Q: A tyrosine lying between two closely spaced cysteines marks this site on the target, a thioredoxin fold domain-containing protein from Gammaproteobacteria.

The target sequence is: MQGALLLSLLLVAPSLFGETPGRDTYIFSVPFSSNLQSDGGLAGDSRIPMILMFSADDCPYCVVMESDHLVPLLRNSEYDGLVLIRKIHLGDTEKIVGFSGEKMTSAGVGSSYGVWLTPTLLFLDRKGVEIQQRIIGLGVRDFVNGEIDESIMAAIEVLSE

The starting minibinder, 82 residues long, is: DPVYNVKLNREERREYQQEIEKYGQKNGRLPGTEKQLDKYAKDMKKMIRKKFGKDKKKFKKVMSYFQLFVKNMREIIREAAQ

Predicted structure:
């Protein structure tokens, strides 16, 4: 009977571990958002912040922010359940669902936040309210991981009140 | 002394980022070539001097931070050109 219990734990462990290996091995980019209201709700249900990255095509700084800073954060299991990370392309003409449920362009989302430069990271609550200082460009690369971490932890504190 | 003195605290970073955002409102994109970067750096140094120049210590710190930012952008531009 202990073997059946151990087998059940092993079966559950591979299922949970599949999430972990997929996160560590298959995450190569920040997921796009097509529905900010839904993504905001997902973050809000867990009382965690959403990082929204404004990106663009032909943006080498965006590539570095994503590959060197955000993807490693997504792969780091210490951040599991602490932050939801999404991107949109500033200036894309495709409509997405905004935080209020309205269909709008990604450029319209950018305008509403006064975002002019890519990459830009916003730290948002479920309604798309900015709850920490944004990060514009890359900043100084040696410091940016610490700035992101500080913002995530401060945002969690705000949301836990 | 030179390296650790360039990290900005939260308020300094907020004031600095306001100037970067003003540049973005006028110009759109961050520079994609070294020529564009040199002009960007020249323009931003003027803005930083205007904003922070009356406080010598803060000005030196913010300018050093900005120079590291420019250095990082130049490295990225050069790698992308390969």
């Amino acid at each position: 009977m202990q073997g059946a219990l151990l087998l059940s734990l092993l079966l559950v462990a591979p299922s949970l571990f599949g999430e972990t290996p997929g996160r560590d091995t298959y995450i190569f980019s920040v997921p796009f958002s097509s529905n900010l209201q839904s993504d905001g709700g997902l973050a809000g249900d867990s009382r965690i912040p959403m990082i929204l990255m404004f990106s663009a095509d032909d943006c080498p700084y965006c590539v570095v922010m994503e590959s060197d800073h955000l993807v490693p954060l997504l792969r780091n299991s210490e951040y599991d359940g602490l932050v939801l990370i999404r991107k949109i392309h500033l200036g894309d003409t495709e409509k997405i669902v905004g935080f209020s449920g309205e269909k709008m362009t990604s450029a319209g989302v950018g305008s509403s936040y006064g975002v002019w430069l890519t990459p830009t990271l916003l730290f948002l609550d479920r309604k798309g309210v900015e709850i920490q200082q944004r990060i514009i460009g890359l900043g100084v690369r040696d410091f940016v991981n610490g700035e992101i971490d500080e913002s995530i932890m401060a945002a969690i504190e705000v949301l836990s009140e | 002394d030179p390296v650790y003195n360039v990290k900005l605290n939260r308020e300094e970073r907020r004031e600095y980022q306001q100037e970067i955002e003003k540049y973005g409102q006028k110009n759109g994109r961050l520079p994609g070539t070294e020529k564009q970067l040199d002009k960007y750096a020249k323009d931003m140094k003027k803005m930083i001097r205007k904003k922070f120049g009356k406080d010598k210590k803060k000005f030196k710190k913010v300018m050093s931070y900005f120079q590291l930012f420019v250095k990082n952008m130049r490295e990225i531009i050069r790698e992308a050109a390969q």

How do they meet?

A: That tyrosine, target Y61, meets L30 and P31 in a binder loop, and M73 and I76 in binder helix 3. The same helix covers the target from G139 to F143, while helix 1 runs along target Q132 to I136. All structures and outcomes here come from computer prediction, with nothing measured in a lab.

Q: What's the binding outcome of Q17->K in helix 1?

A: A predicted improvement, making this the running best. The lysine gives up a hydrogen bond to target Q133 but keeps one to the R134 backbone, rests against I136 and forms a salt bridge with E147. Binder R13 also pairs with target E150. A long, positive side chain plausibly suits this mix of hydrophobic and acidic neighbours.

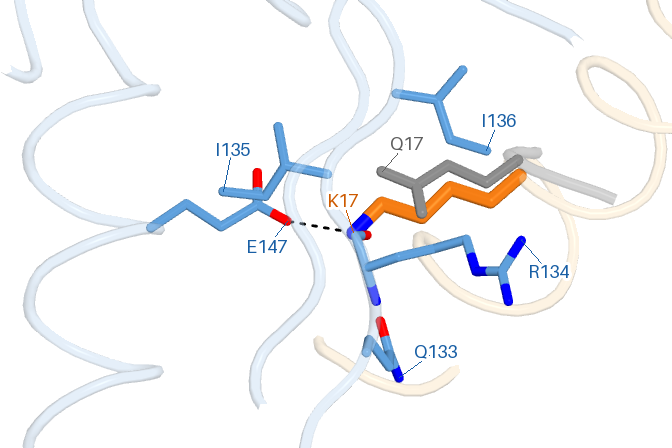
Binder Q17->K, with the old side chain gray, the new one orange, and target Q133, R134, I136 and E147 blue. These views use one predicted model apiece and draw its polar contacts as dashes; the text counts only contacts that most of the models share.

Q: How's binding affected by K7->R, E21->R and L68->M together?

A: Very negatively, in the prediction, so none is kept. Binder positions 7 and 68 still touch target F143 and V140, respectively. Position 21, however, trades a salt bridge with target R134 for a positive charge beside it. Repulsion is a likely cause, though the substitutions aren't separated.

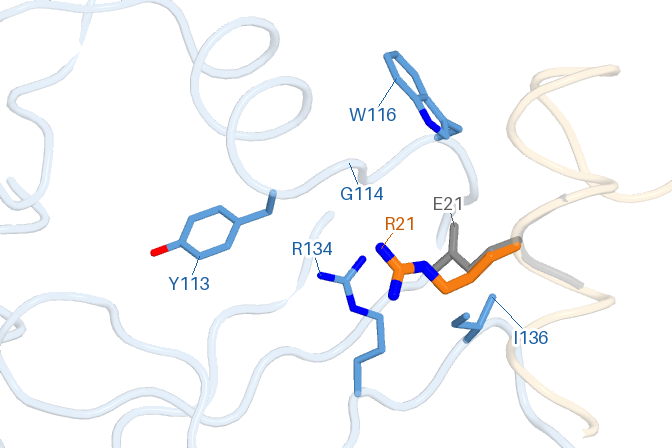
Binder E21->R beside target W116, R134 and I136.

Q: Is binding lost with R29->H in the loop?

A: Yes, predicted binding declines, and the running best stands. Either side chain only grazes target L117. Elsewhere, binder I20 leaves target I136, and binder N72 loses its hydrogen bond to the target R141 backbone, so the effect may be indirect.

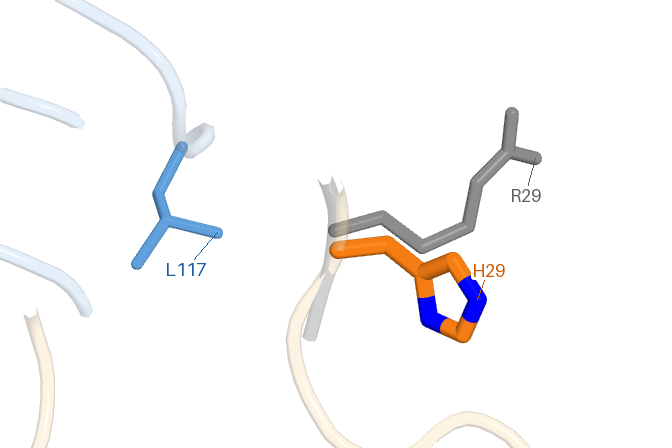
Binder R29->H near target L117.

Q: Do P2->K and K17->Q render the binder less effective at binding the target?

A: Yes, less effective as modelled, and both are dropped. Binder position 2 has no lasting contact either way. Glutamine at 17 regains its hydrogen bond to target Q133 but loses the I136 contact and the E147 salt bridge. Undoing the earlier gain probably contributes.

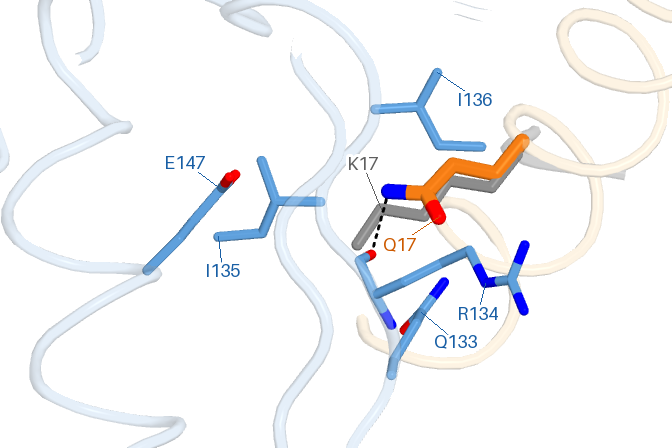
Binder K17->Q among target Q133, R134, I136 and E147.

Q: What's the binding outcome of R29->H combined with F69->M?

A: A computed improvement, and both enter the running best. Binder H29 only brushes target W116 and L117, while M69, in helix 3, lies against target G139 as the phenylalanine does. Since R29->H alone is unfavourable, the gain points to M69, at least in this pairing. A flexible methionine may fit the backbone around a glycine better than a rigid ring.

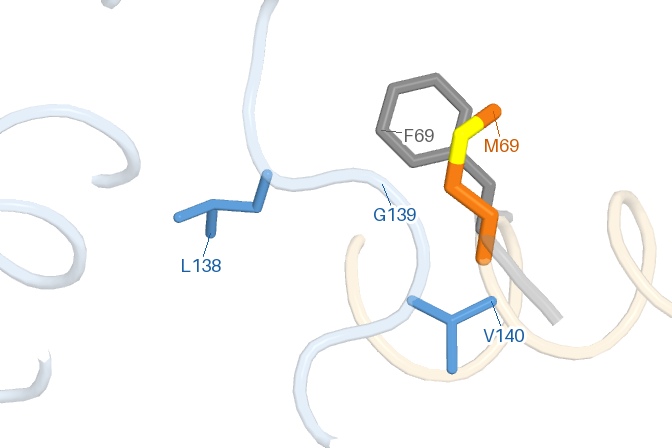
Binder F69->M beside target L138, G139 and V140.

Q: How's binding affected by Q25->W and G28->M?

A: Negatively, by a large predicted margin, so neither stays. Binder position 25 moves from target W116 to L117, and M28 settles against W116, which the glycine hardly reaches. Farther off, new contacts form, but binder V6 and K7 leave target F143, and binder R10 loses its hydrogen bond to target Q132. The added bulk may push the binder into a poorer position.

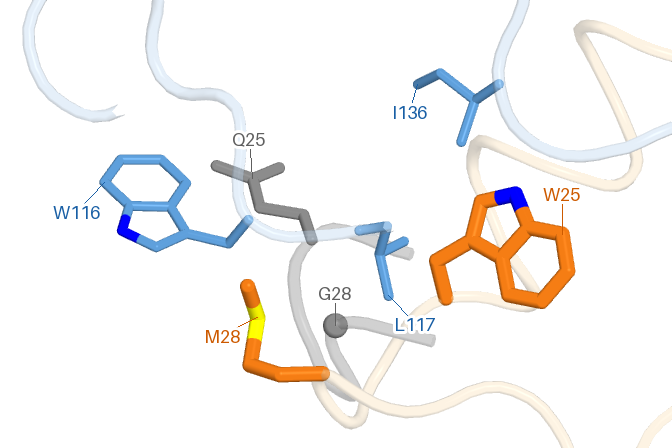
Binder Q25->W and G28->M near target W116, L117 and I136, with the old binder laid onto the new pose.

Q: Is binding lost with L30->V?

A: Yes, it's expected to decline, so leucine stays. Both side chains lie against target Y61 and L117, so the contacts alone don't explain it. The shorter, beta-branched valine may fill that space less well.

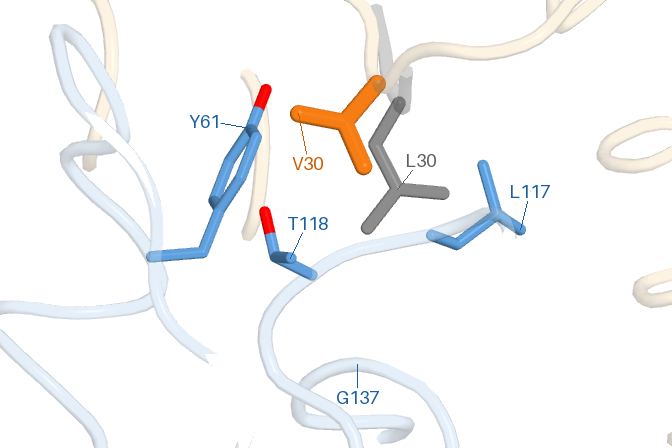
Binder L30->V with target Y61, L117, T118 and G137.

Q: Do Y4->P, R14->A and P31->S make the binder less effective?

A: Yes, predicted binding is weaker, and the design is set aside. Binder positions 4 and 14 have little or no contact before or after. Serine at 31 loses proline's backbone hydrogen bond to target Y61, and binder L30 comes off target Y61 and L117, although binder G32 gains a backbone hydrogen bond with target D58. Proline may hold this loop in shape, but its part isn't isolated.

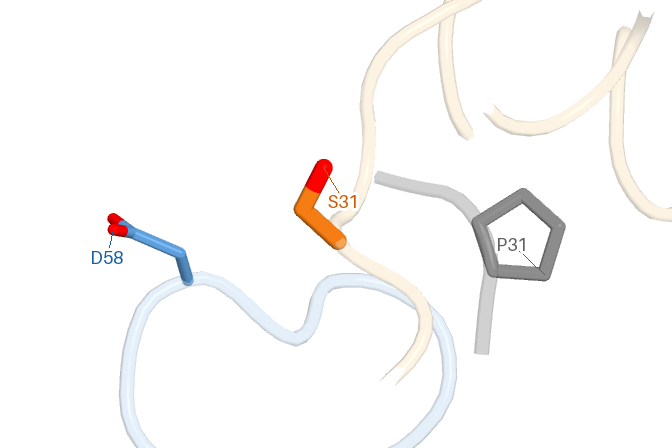
Binder P31->S near target D58, with the old binder laid onto the new pose.

Q: What's the binding outcome of Y16->F, K17->Q and N72->D?

A: An improvement in the prediction, and all three are carried forward. Binder position 16 makes no stable contact either way. Q17 loses the links to target E147 and Q133 but hydrogen-bonds to the backbones of both R134 and I136, while binder E21 loses its salt bridge to target R134. Binder D72 keeps asparagine's contacts with target R141, including the backbone hydrogen bond, and its negative charge may suit that arginine. No single substitution can take the credit.

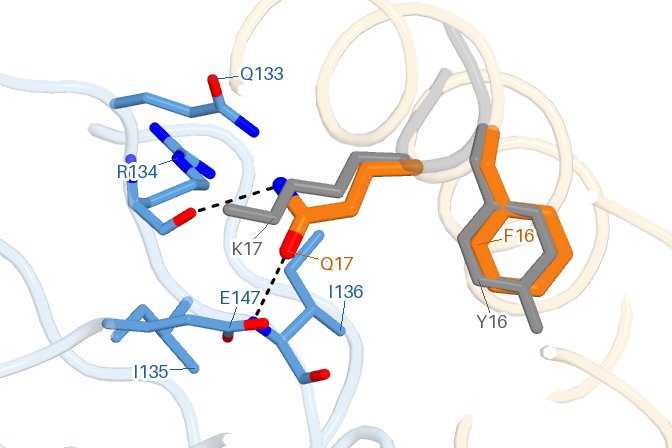
Binder K17->Q and Y16->F with target Q133, R134, I136 and E147.

Q: How's binding affected by Y65->N, M69->V and I76->K, all in helix 3?

A: Very negatively, as computed, so the running best is unchanged. Beforehand, binder Y65 covers target G139, V140 and F143, binder M69 meets target G139, and binder I76 nestles among target P60, Y61, V64 and R141. Afterwards the binder can't be placed reliably, so the new contacts are unknown. Removing so much hydrophobic surface at once is a plausible cause.

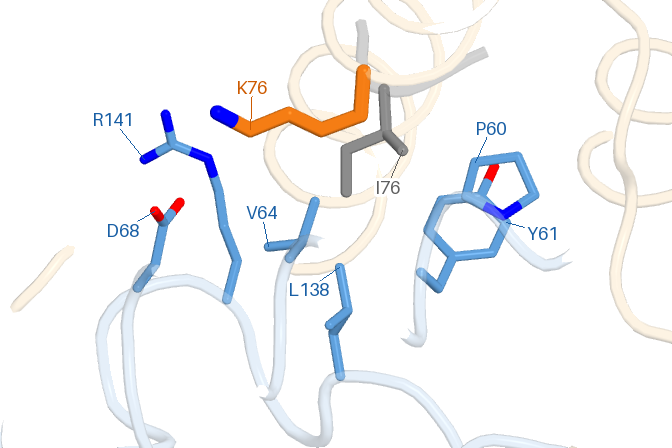
Binder I76->K with target P60, Y61, V64 and R141.

Q: Is binding lost with E21->A?

A: No, it's predicted to be preserved, though the running best keeps glutamate. That residue leans on target I136, whereas alanine only skims W116 and I136. With the salt bridge to target R134 already gone, the glutamate seems to add little.

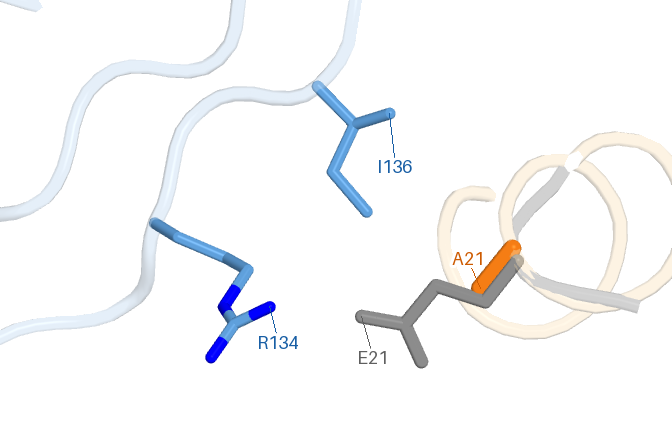
Binder E21->A beside target R134 and I136.

Q: Do I76->Q and A80->L render the binder less effective?

A: Yes, less effective by prediction, and neither is kept. Glutamine at 76 retains target Y61 and V64 but loses P60 and R141, while binder position 80 touches target P60 either way. A polar amide probably suits this largely hydrophobic patch poorly, though the larger leucine could also contribute.

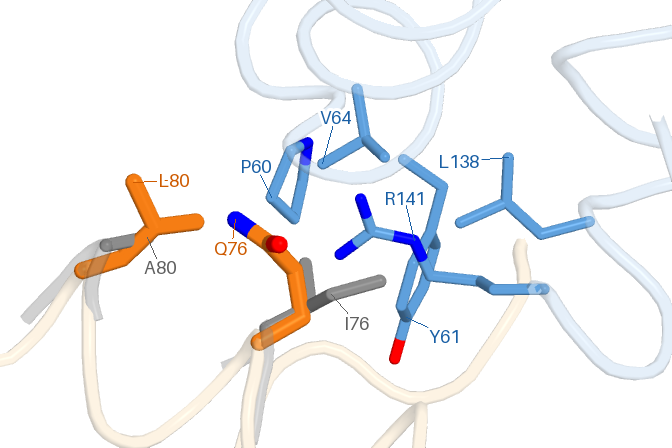
Binder I76->Q and A80->L with target P60, Y61, V64 and R141.

Q: What's the binding outcome of K7->Q?

A: No meaningful predicted shift, so lysine remains. Both side chains rest on target F143, which suggests this loop contact doesn't need a positive charge.

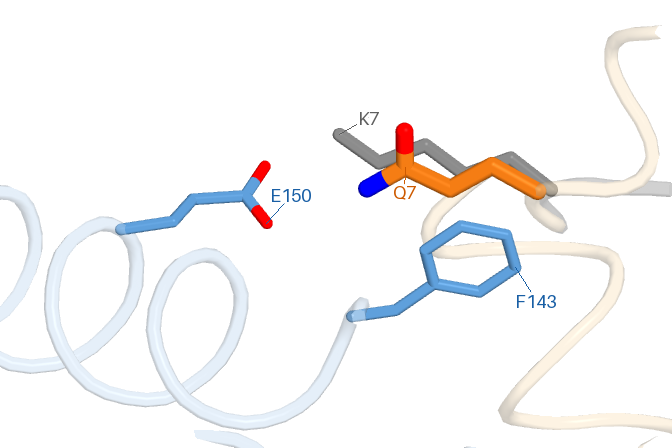
Binder K7->Q near target F143 and E150.

Q: How's binding affected by H29->F and L68->I?

A: It isn't, really, as modelled, and the running best holds. Binder position 29 stays at the fringe of target W116 and L117, and isoleucine at 68 meets target V140 as leucine does. That contact appears to tolerate a similar hydrophobic residue.

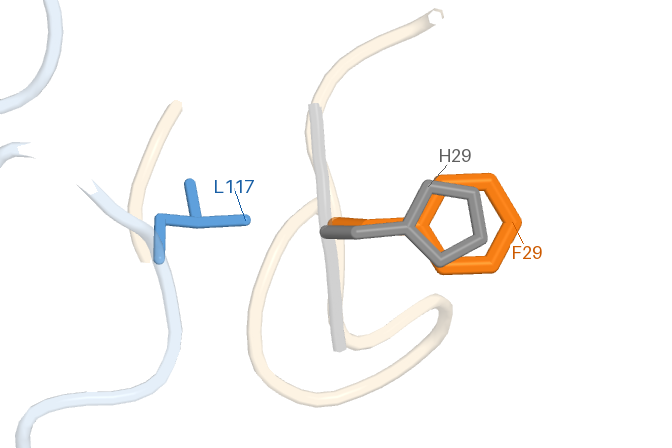
Binder H29->F near target L117.

Q: Is binding lost with H29->V?

A: No, computed binding is about the same, and histidine stays. Valine likewise makes only glancing contact with target W116 and L117, consistent with a position at the edge of the interface.

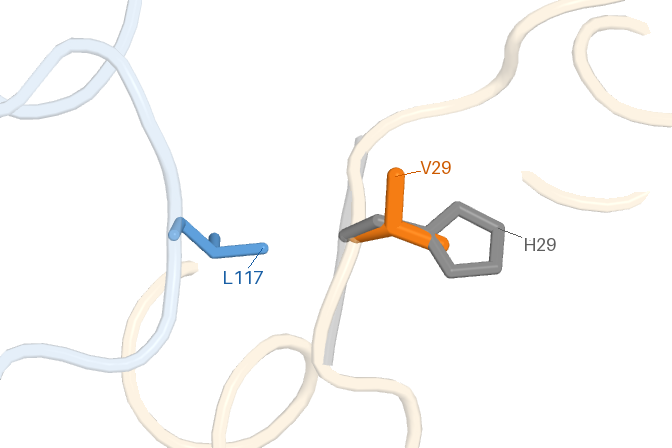
Binder H29->V near target L117.

Q: Does L30->V render the current running best less effective at binding?

A: Yes, it's again predicted to be less effective, so leucine is retained. Here valine keeps target Y61 but loses L117, supporting the idea that reach matters. Binder R13 also loses its salt bridge with target E150, and binder Y65 its contact with target G139.

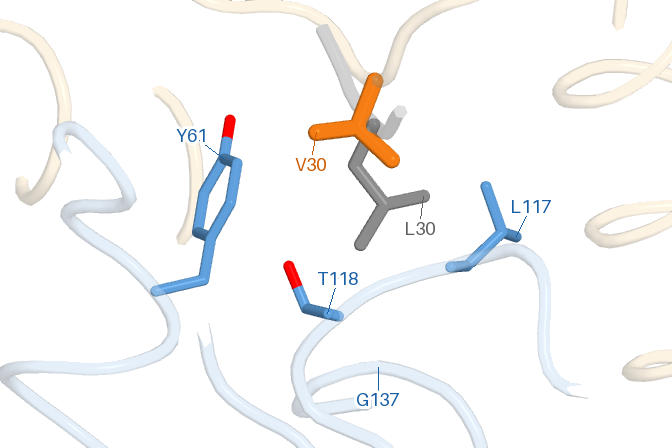
Binder L30->V with target Y61, L117, T118 and G137.

Q: Which design is best overall?

A: The one carrying Y16->F, R29->H, F69->M and N72->D, with position 17 back at glutamine. It's predicted to be far better than the start, with a confidently modelled interface.

Its sequence is: DPVYNVKLNREERREFQQEIEKYGQKNGHLPGTEKQLDKYAKDMKKMIRKKFGKDKKKFKKVMSYFQLMVKDMREIIREAAQ

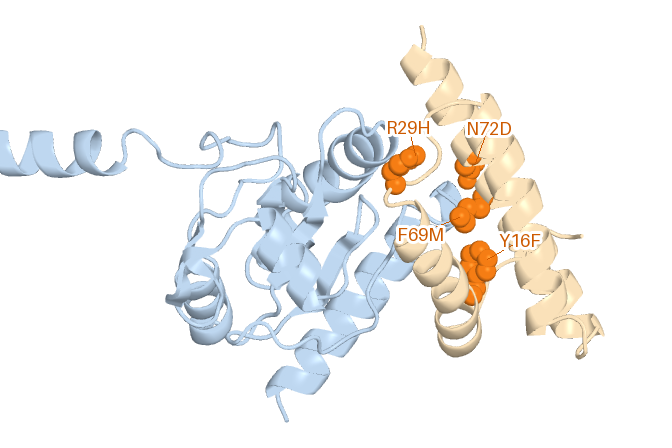
The whole final complex, with the target pale blue, the binder pale orange and side chains that differ from the start as orange spheres.

Q: So what does this target want from a binder?

A: The predictions favour a largely hydrophobic face on helix 3: Y65, leucine or isoleucine at 68, and M69 over target G139, V140 and F143, then M73, I76 and A80 over target P60, Y61 and V64. In the loop, they favour leucine at 30, spanning target Y61 and L117, and probably proline at 31. Polar binder residues secure the target's backbone, with glutamine or lysine at 17 beside target R134, and aspartate or asparagine at 72 beside target R141. Binder R10 and R13 add links to target Q132 and E150.

Binder positions 7, 21 and 29 allow some variation. The predictions argue against shortening L30 and, from combined substitutions only, against positive charge at 21, added bulk at 25 and 28, and polar replacements at 65 and 76.